Biochemist: The target is GhoS, an endoribonuclease antitoxin from Escherichia coli O157:H7.

Its sequence: MEGKNKFNTYVVSFDYPSSYSSVFLRLRSLMYDMNFSSIVADEYGIPRQLNENSFAITTSLAASEIEDLIRLKCLDLPDIDFDLNIMTVDDYFRQFYK

The starting 68-residue minibinder: SSEELKQYIINKARDLIARIRAEPDPKVKSSLRMALNIYLDFLKKRGGPKSSEETREAIRQAEEVLAQ

In silico complex, binder last:
Amino acid sequence: MEGKNKFNTYVVSFDYPSSYSSVFLRLRSLMYDMNFSSIVADEYGIPRQLNENSFAITTSLAASEIEDLIRLKCLDLPDIDFDLNIMTVDDYFRQFYK
Amino acid sequence: SSEELKQYIINKARDLIARIRAEPDPKVKSSLRMALNIYLDFLKKRGGPKSSEETREAIRQAEEVLAQ
Repeated sequence: MEGKNKFNTYVVSFDYPSSYSSVFLRLRSLMYDMNFSSIVADEYGIPRQLNENSFAITTSLAASEIEDLIRLKCLDLPDIDFDLNIMTVDDYFRQFYK
Repeated sequence: SSEELKQYIINKARDLIARIRAEPDPKVKSSLRMALNIYLDFLKKRGGPKSSEETREAIRQAEEVLAQ
């Protein structure tokens, strides 16, 4: 009752050229420092491994705030160009069910 | 522009400071504090002794809130 929408679980997916693979390890480190995980529970509570470009967080922050934080944190990286996709965990798994 | 980004971040930091001060739930407060630390780091790297009064005041208030 009181916990509705106080916290949401989001999946953040990066889209970037494969030529940036050496920067990717630093990106993963930054995401883990912000308490993102590469594993997320589905709607049945089963842990699912995300692909290497995706990270999950349970947070009270809005999706736009999550994007702001990621972009600010990544300013310290070499110039990399990436797009972000942020969706709720429910929407993330639904895309695979059509 | 650089000036537009700085102003945007100052505004977001002020919003977070107010939200942290008003938030009773320690788990929600923790999420807000994590966000404020990231904005603060940006302001400190782009600010200095010659930064605007507005920027220095935002930094001071952010540090005060985070020290609690």

What is the site like?

Structural biologist: Every structure and binding effect here is computed; none is measured. The target offers a hydrophobic patch of M34, L61, L69, L72 and L75, bordered by acidic E65, D68 and D76 and basic K73. Nearby lie its K6, F7, T59 and S60. The binder meets it mainly through helix 2, helped by helix 1. Each candidate is compared with the reference, the best design so far.

Biochemist: Binder Y8 in helix 1 and Y39 in helix 2 both hydrogen-bond to target D68, and Y39 lies against L69 and L72. Would Y8->R + Y39->R hold the target more firmly?

Structural biologist: No, less firmly, by prediction. R8 makes no lasting contact and R39 only grazes the target. Positive charge apparently cannot replace the aromatic packing, even beside an acid.

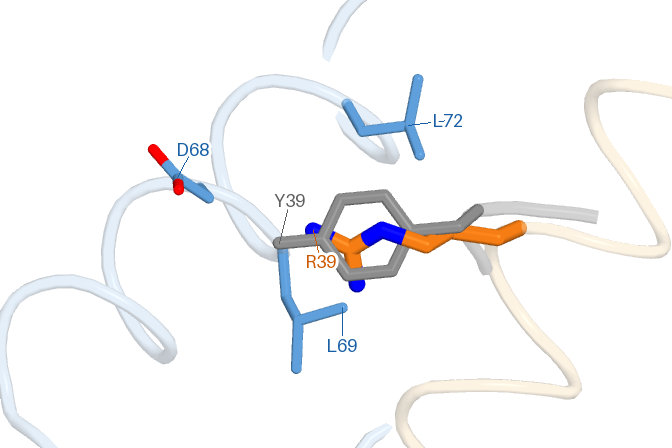
Y39->R beside target D68, L69 and L72, with the old side chain gray, the new one orange and target residues blue. These views use one predicted model apiece and draw its polar contacts as dashes; the text goes by what most predictions agree on, which may be fewer bonds.

Biochemist: Binder E23, in a loop, just brushes target K6. What is expected of E23->W?

Structural biologist: Probably diminished binding. Tryptophan reaches target M1, E2, K4 and N5, but contacts with S60 and L69 are lost elsewhere. Gripping a possibly flexible terminus may be a poor trade.

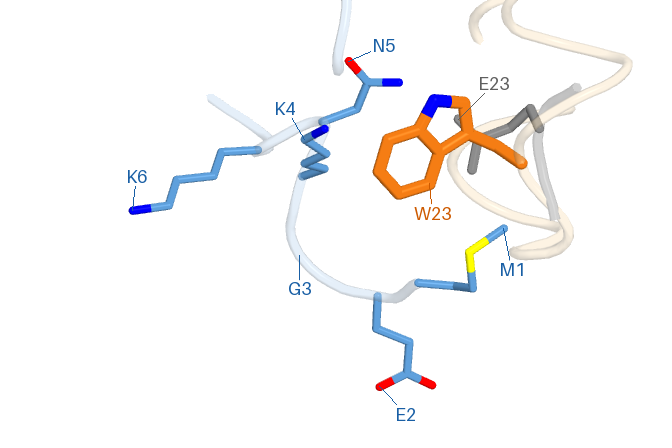
E23->W with target residues M1 through K6.

Biochemist: In helix 2, binder V28 rests on target K6, F7 and S60, while R46 skims L75. Does V28->N + R46->L retain, exceed or fall short of the reference's binding?

Structural biologist: It is predicted to fall short. N28 hydrogen-bonds to target S60, L46 has no stable partner, and two contacts with target D68 disappear. Position 28 may prefer a nonpolar group, though either replacement could be responsible.

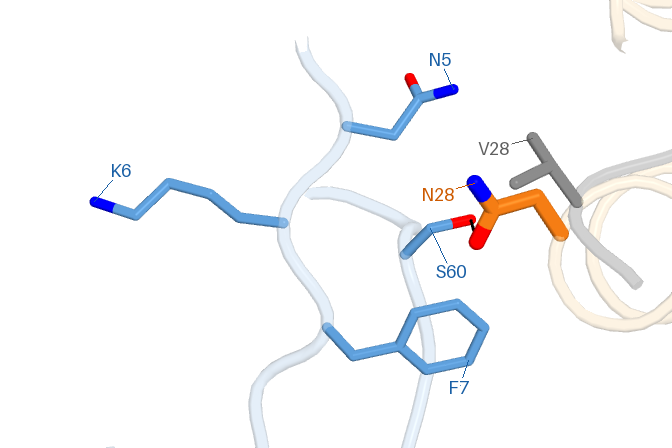
V28->N with target N5, K6, F7 and S60.

Biochemist: After V28->M alone, at that same spot, is binding more or less avid?

Structural biologist: Less avid, the models suggest. Methionine keeps target K6 and F7 but loses S60, so valine's compact shape may matter as well as its hydrophobicity.

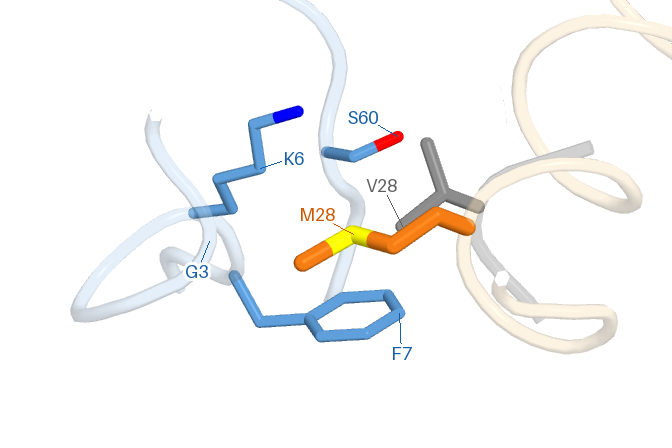
V28->M with target G3, K6, F7 and S60.

Biochemist: Binder I9 in helix 1 touches target L72, and F42 in helix 2 touches L72 and L75. Would I9->V + F42->Y give a firmer hold?

Structural biologist: Yes, a firmer predicted hold, and this becomes the reference. Both positions keep their partners, so the contacts neither explain the gain nor assign the credit.

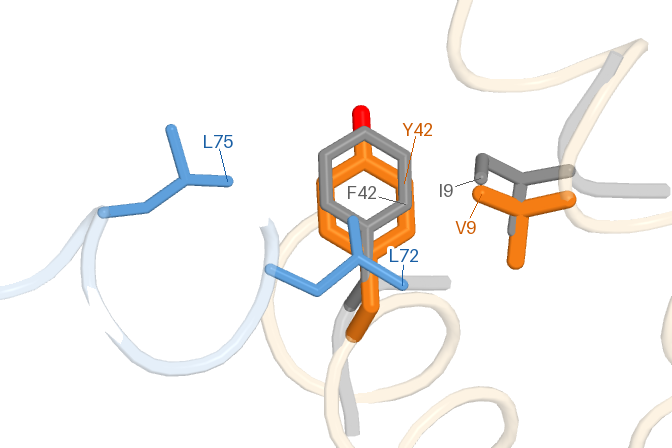
I9->V + F42->Y with target L72 and L75.

Biochemist: On helix 2, binder K27 meets target F7, and I38 meets target M34, L69 and L72. What should K27->S + I38->M do?

Structural biologist: Binding is expected to drop sharply. S27 still touches F7, while M38 exchanges target L72 for K73, and packing against S60 and L69 thins elsewhere. The helix may sit less snugly.

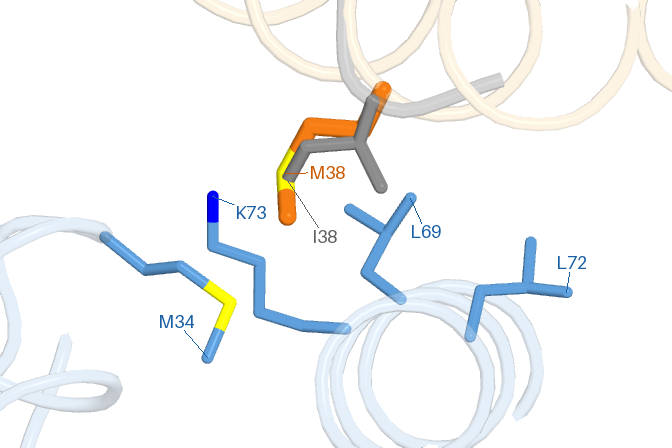
I38->M with target M34, L69, L72 and K73.

Biochemist: How does I38->Q, on that same hydrophobic patch, compare with the reference?

Structural biologist: It exceeds it in predicted binding and is carried forward. Glutamine lies against target M34, L69 and K73 and hydrogen-bonds to K73, while binder S31 gains a hydrogen bond to target T59. A carbon stem with a polar tip plausibly suits the patch's edge.

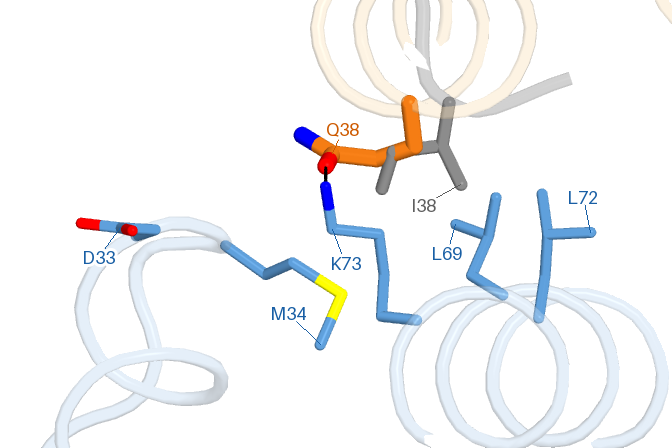
I38->Q with target M34, L69, L72 and K73.

Biochemist: Binder S31, in helix 2, hydrogen-bonds to target T59 and S60, including the S60 backbone, and Q38 bonds to K73. Is S31->I + Q38->I more or less avid?

Structural biologist: Apparently neither; modelled binding is about level, so the reference stays. I31 contacts target F7 and L61, and I38 contacts L69, L72 and K73. New packing may offset the lost hydrogen bonds.

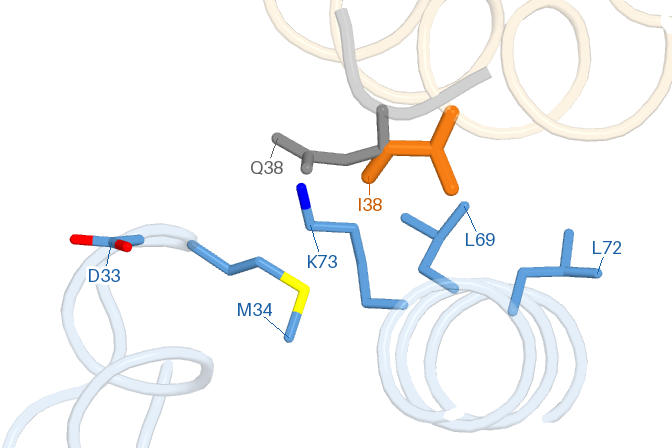
Q38->I with target M34, L69, L72 and K73.

Biochemist: Had only that serine changed, S31->I, would the binder hold on more firmly?

Structural biologist: No, slightly less firmly in the prediction. Isoleucine leans on target F7, T59 and L61, which probably doesn't quite repay the loss of serine's hydrogen bonds.

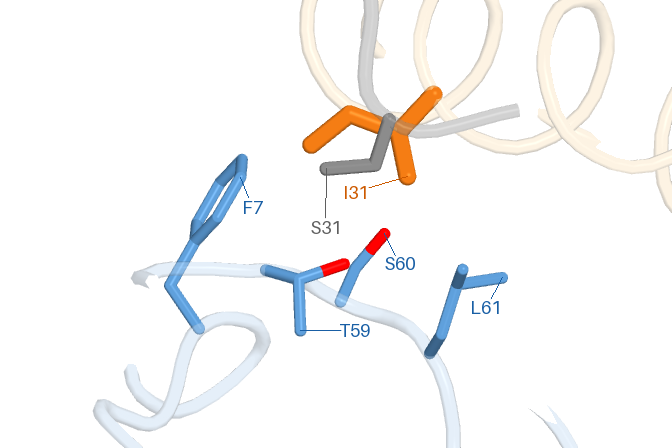
S31->I with target F7, T59, S60 and L61.

Biochemist: And what is expected from S31->F, again beside target T59 and S60?

Structural biologist: Probably greatly diminished binding. The ring touches target F7 and T59, but the hydrogen bonds vanish, and binder M34 and A35 both leave target L69. Its bulk may lever helix 2 away.

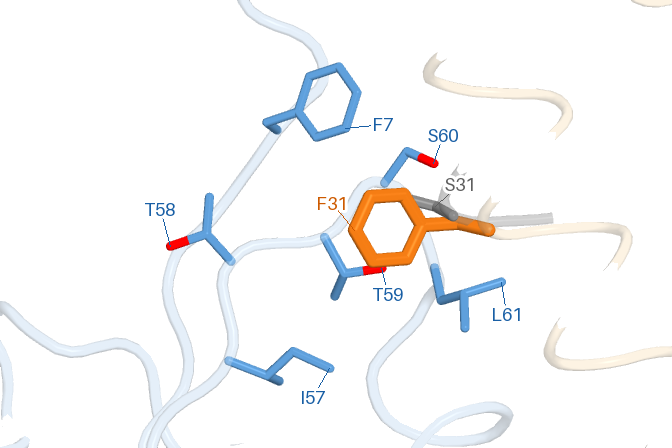
S31->F with target F7 and I57 through L61.

Biochemist: Binder R46 has no lasting target contact in this reference. Does R46->K retain, exceed or fall short of its binding?

Structural biologist: It retains it, as modelled, and the reference stands. Lysine finds no partner either, which likely explains the indifference.

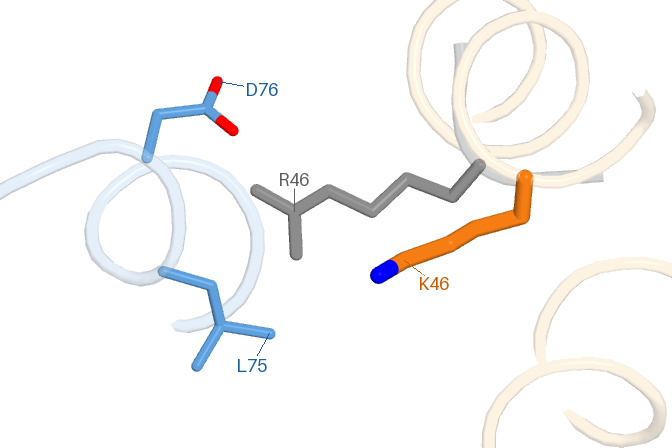
R46->K with target L75 and D76.

Biochemist: Binder Y8 hydrogen-bonds to target D68, while T55 in helix 3 has no regular target contact. After Y8->F + T55->A, is binding more or less avid?

Structural biologist: Slightly more avid, by computation, so both enter the reference. F8 rests against D68, and A55 stays off the interface. That hydrogen bond seems dispensable, and alanine may stabilize its helix, but their effects aren't separated.

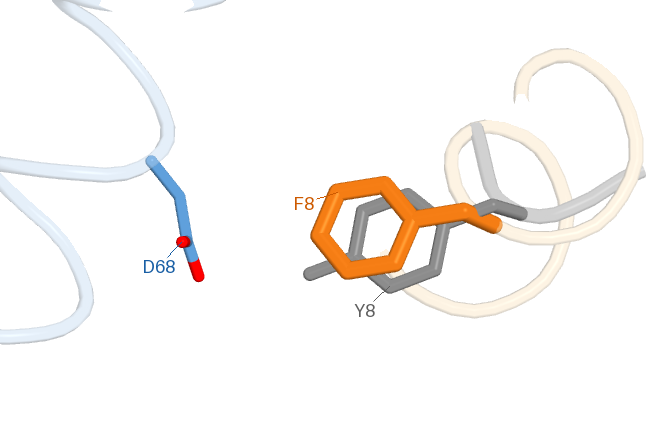
Y8->F with target D68.

Biochemist: Binder Q38 contacts target M34, L69 and K73, and Y39 covers L69 and L72. Would Q38->W + Y39->V grip more firmly?

Structural biologist: No, far less firmly, the prediction says. W38 reaches target F36 and I57 and bonds to the target's M34 backbone, but leaves K73. V39 hardly reaches L69. Losing tyrosine's cover over the leucines may hurt, as may tryptophan's bulk.

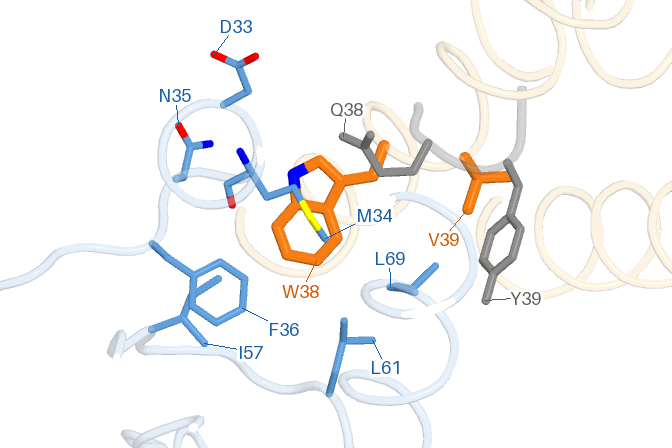
Q38->W + Y39->V with target M34, F36, I57 and L69.

Biochemist: Binder A35, in helix 2, sits against target L61 and L69, and Q38 still bonds to K73. What is the outlook for A35->G + Q38->I?

Structural biologist: Predicted binding is about unchanged, and the reference stays. G35 scarcely meets those leucines, and I38 keeps glutamine's neighbors without the hydrogen bond. New contacts from binder L5 and V9 to target L72 may compensate.

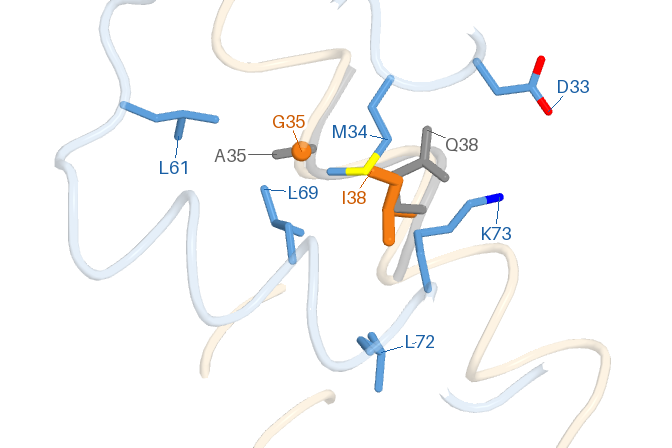
A35->G + Q38->I with target M34, L61, L69 and K73.

Biochemist: Back at the serine that bonds to target T59 and S60, does S31->N match, beat or trail the reference?

Structural biologist: It trails in computed binding. Asparagine keeps those hydrogen bonds, yet binder M34 and Q38 lose contact with target M34, and binder M34 also leaves L69. Accommodating the larger group may disturb neighboring packing.

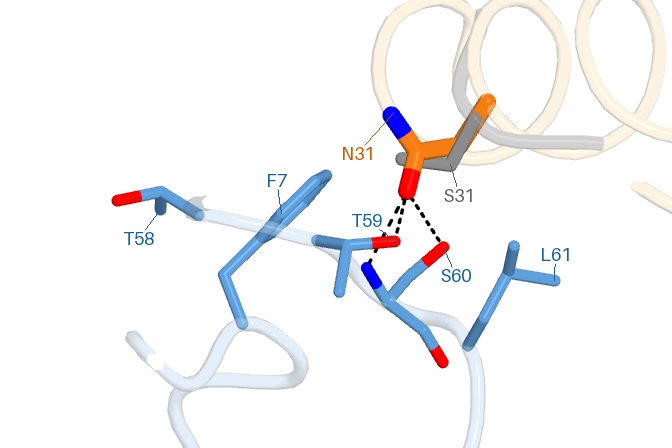
S31->N with target F7, T59, S60 and L61.

Biochemist: Binder loop residue E23 grazes target K6, and Y42 lies on L72. After E23->R + Y42->M, is binding more or less avid?

Structural biologist: Far less avid, by prediction. The binder cannot be placed reliably, so its contacts offer no explanation, and neither replacement can be singled out.

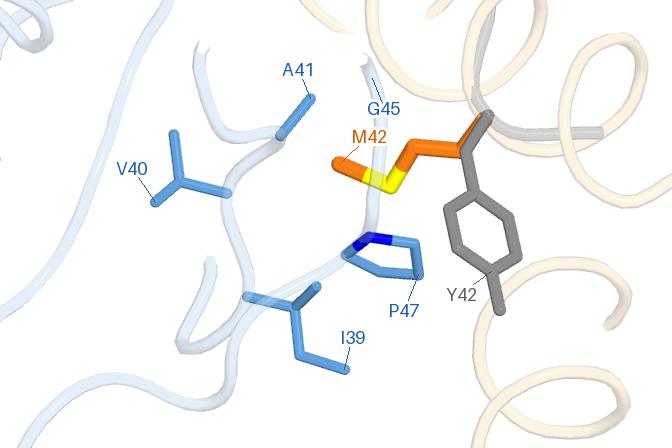
Y42->M with the old binder laid onto the new pose, near target I39, V40, A41, G45 and P47.

Biochemist: Which design ranks best overall?

Structural biologist: The one carrying Y8->F + I9->V + I38->Q + F42->Y + T55->A. Its predicted binding is far better than the start's, and its interface is modelled with confidence.

Its sequence: SSEELKQFVINKARDLIARIRAEPDPKVKSSLRMALNQYLDYLKKRGGPKSSEEAREAIRQAEEVLAQ

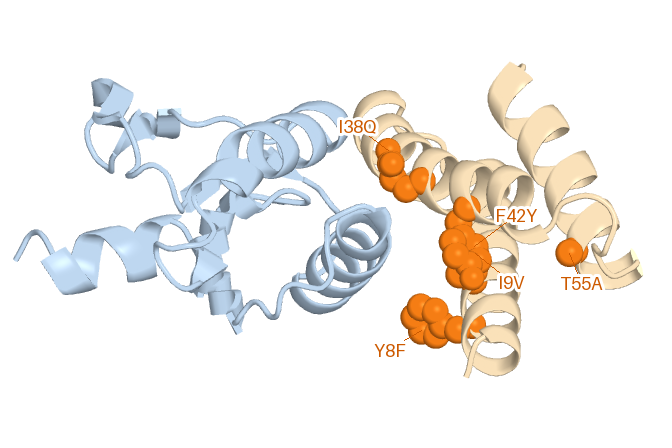
The whole final complex, with the target pale blue, the binder pale orange and side chains that differ from the start as orange spheres.

Biochemist: So what does this target want from a binder?

Structural biologist: The predictions favor a helix that covers the target's L61, L69 and L72, using binder M34, A35 and tyrosines at 39 and 42. They favor compact valine at binder 28, against target F7, and serine at 31, bonding to T59 and S60. Glutamine at 38 suits the boundary with target K73, although isoleucine comes out level in some combinations. Around the edge, binder K12, R19 and D41 form salt bridges with target D68, E65 and K73 respectively, though no candidate varies them.

The predictions disfavor phenylalanine at binder 31 strongly, asparagine there clearly and isoleucine slightly, along with methionine at 28 and tryptophan at 23. Every candidate that removes the ring at 39 or 42 also fares worse, though always alongside another replacement. New peripheral contacts seem worth little if the central helix loses its fit.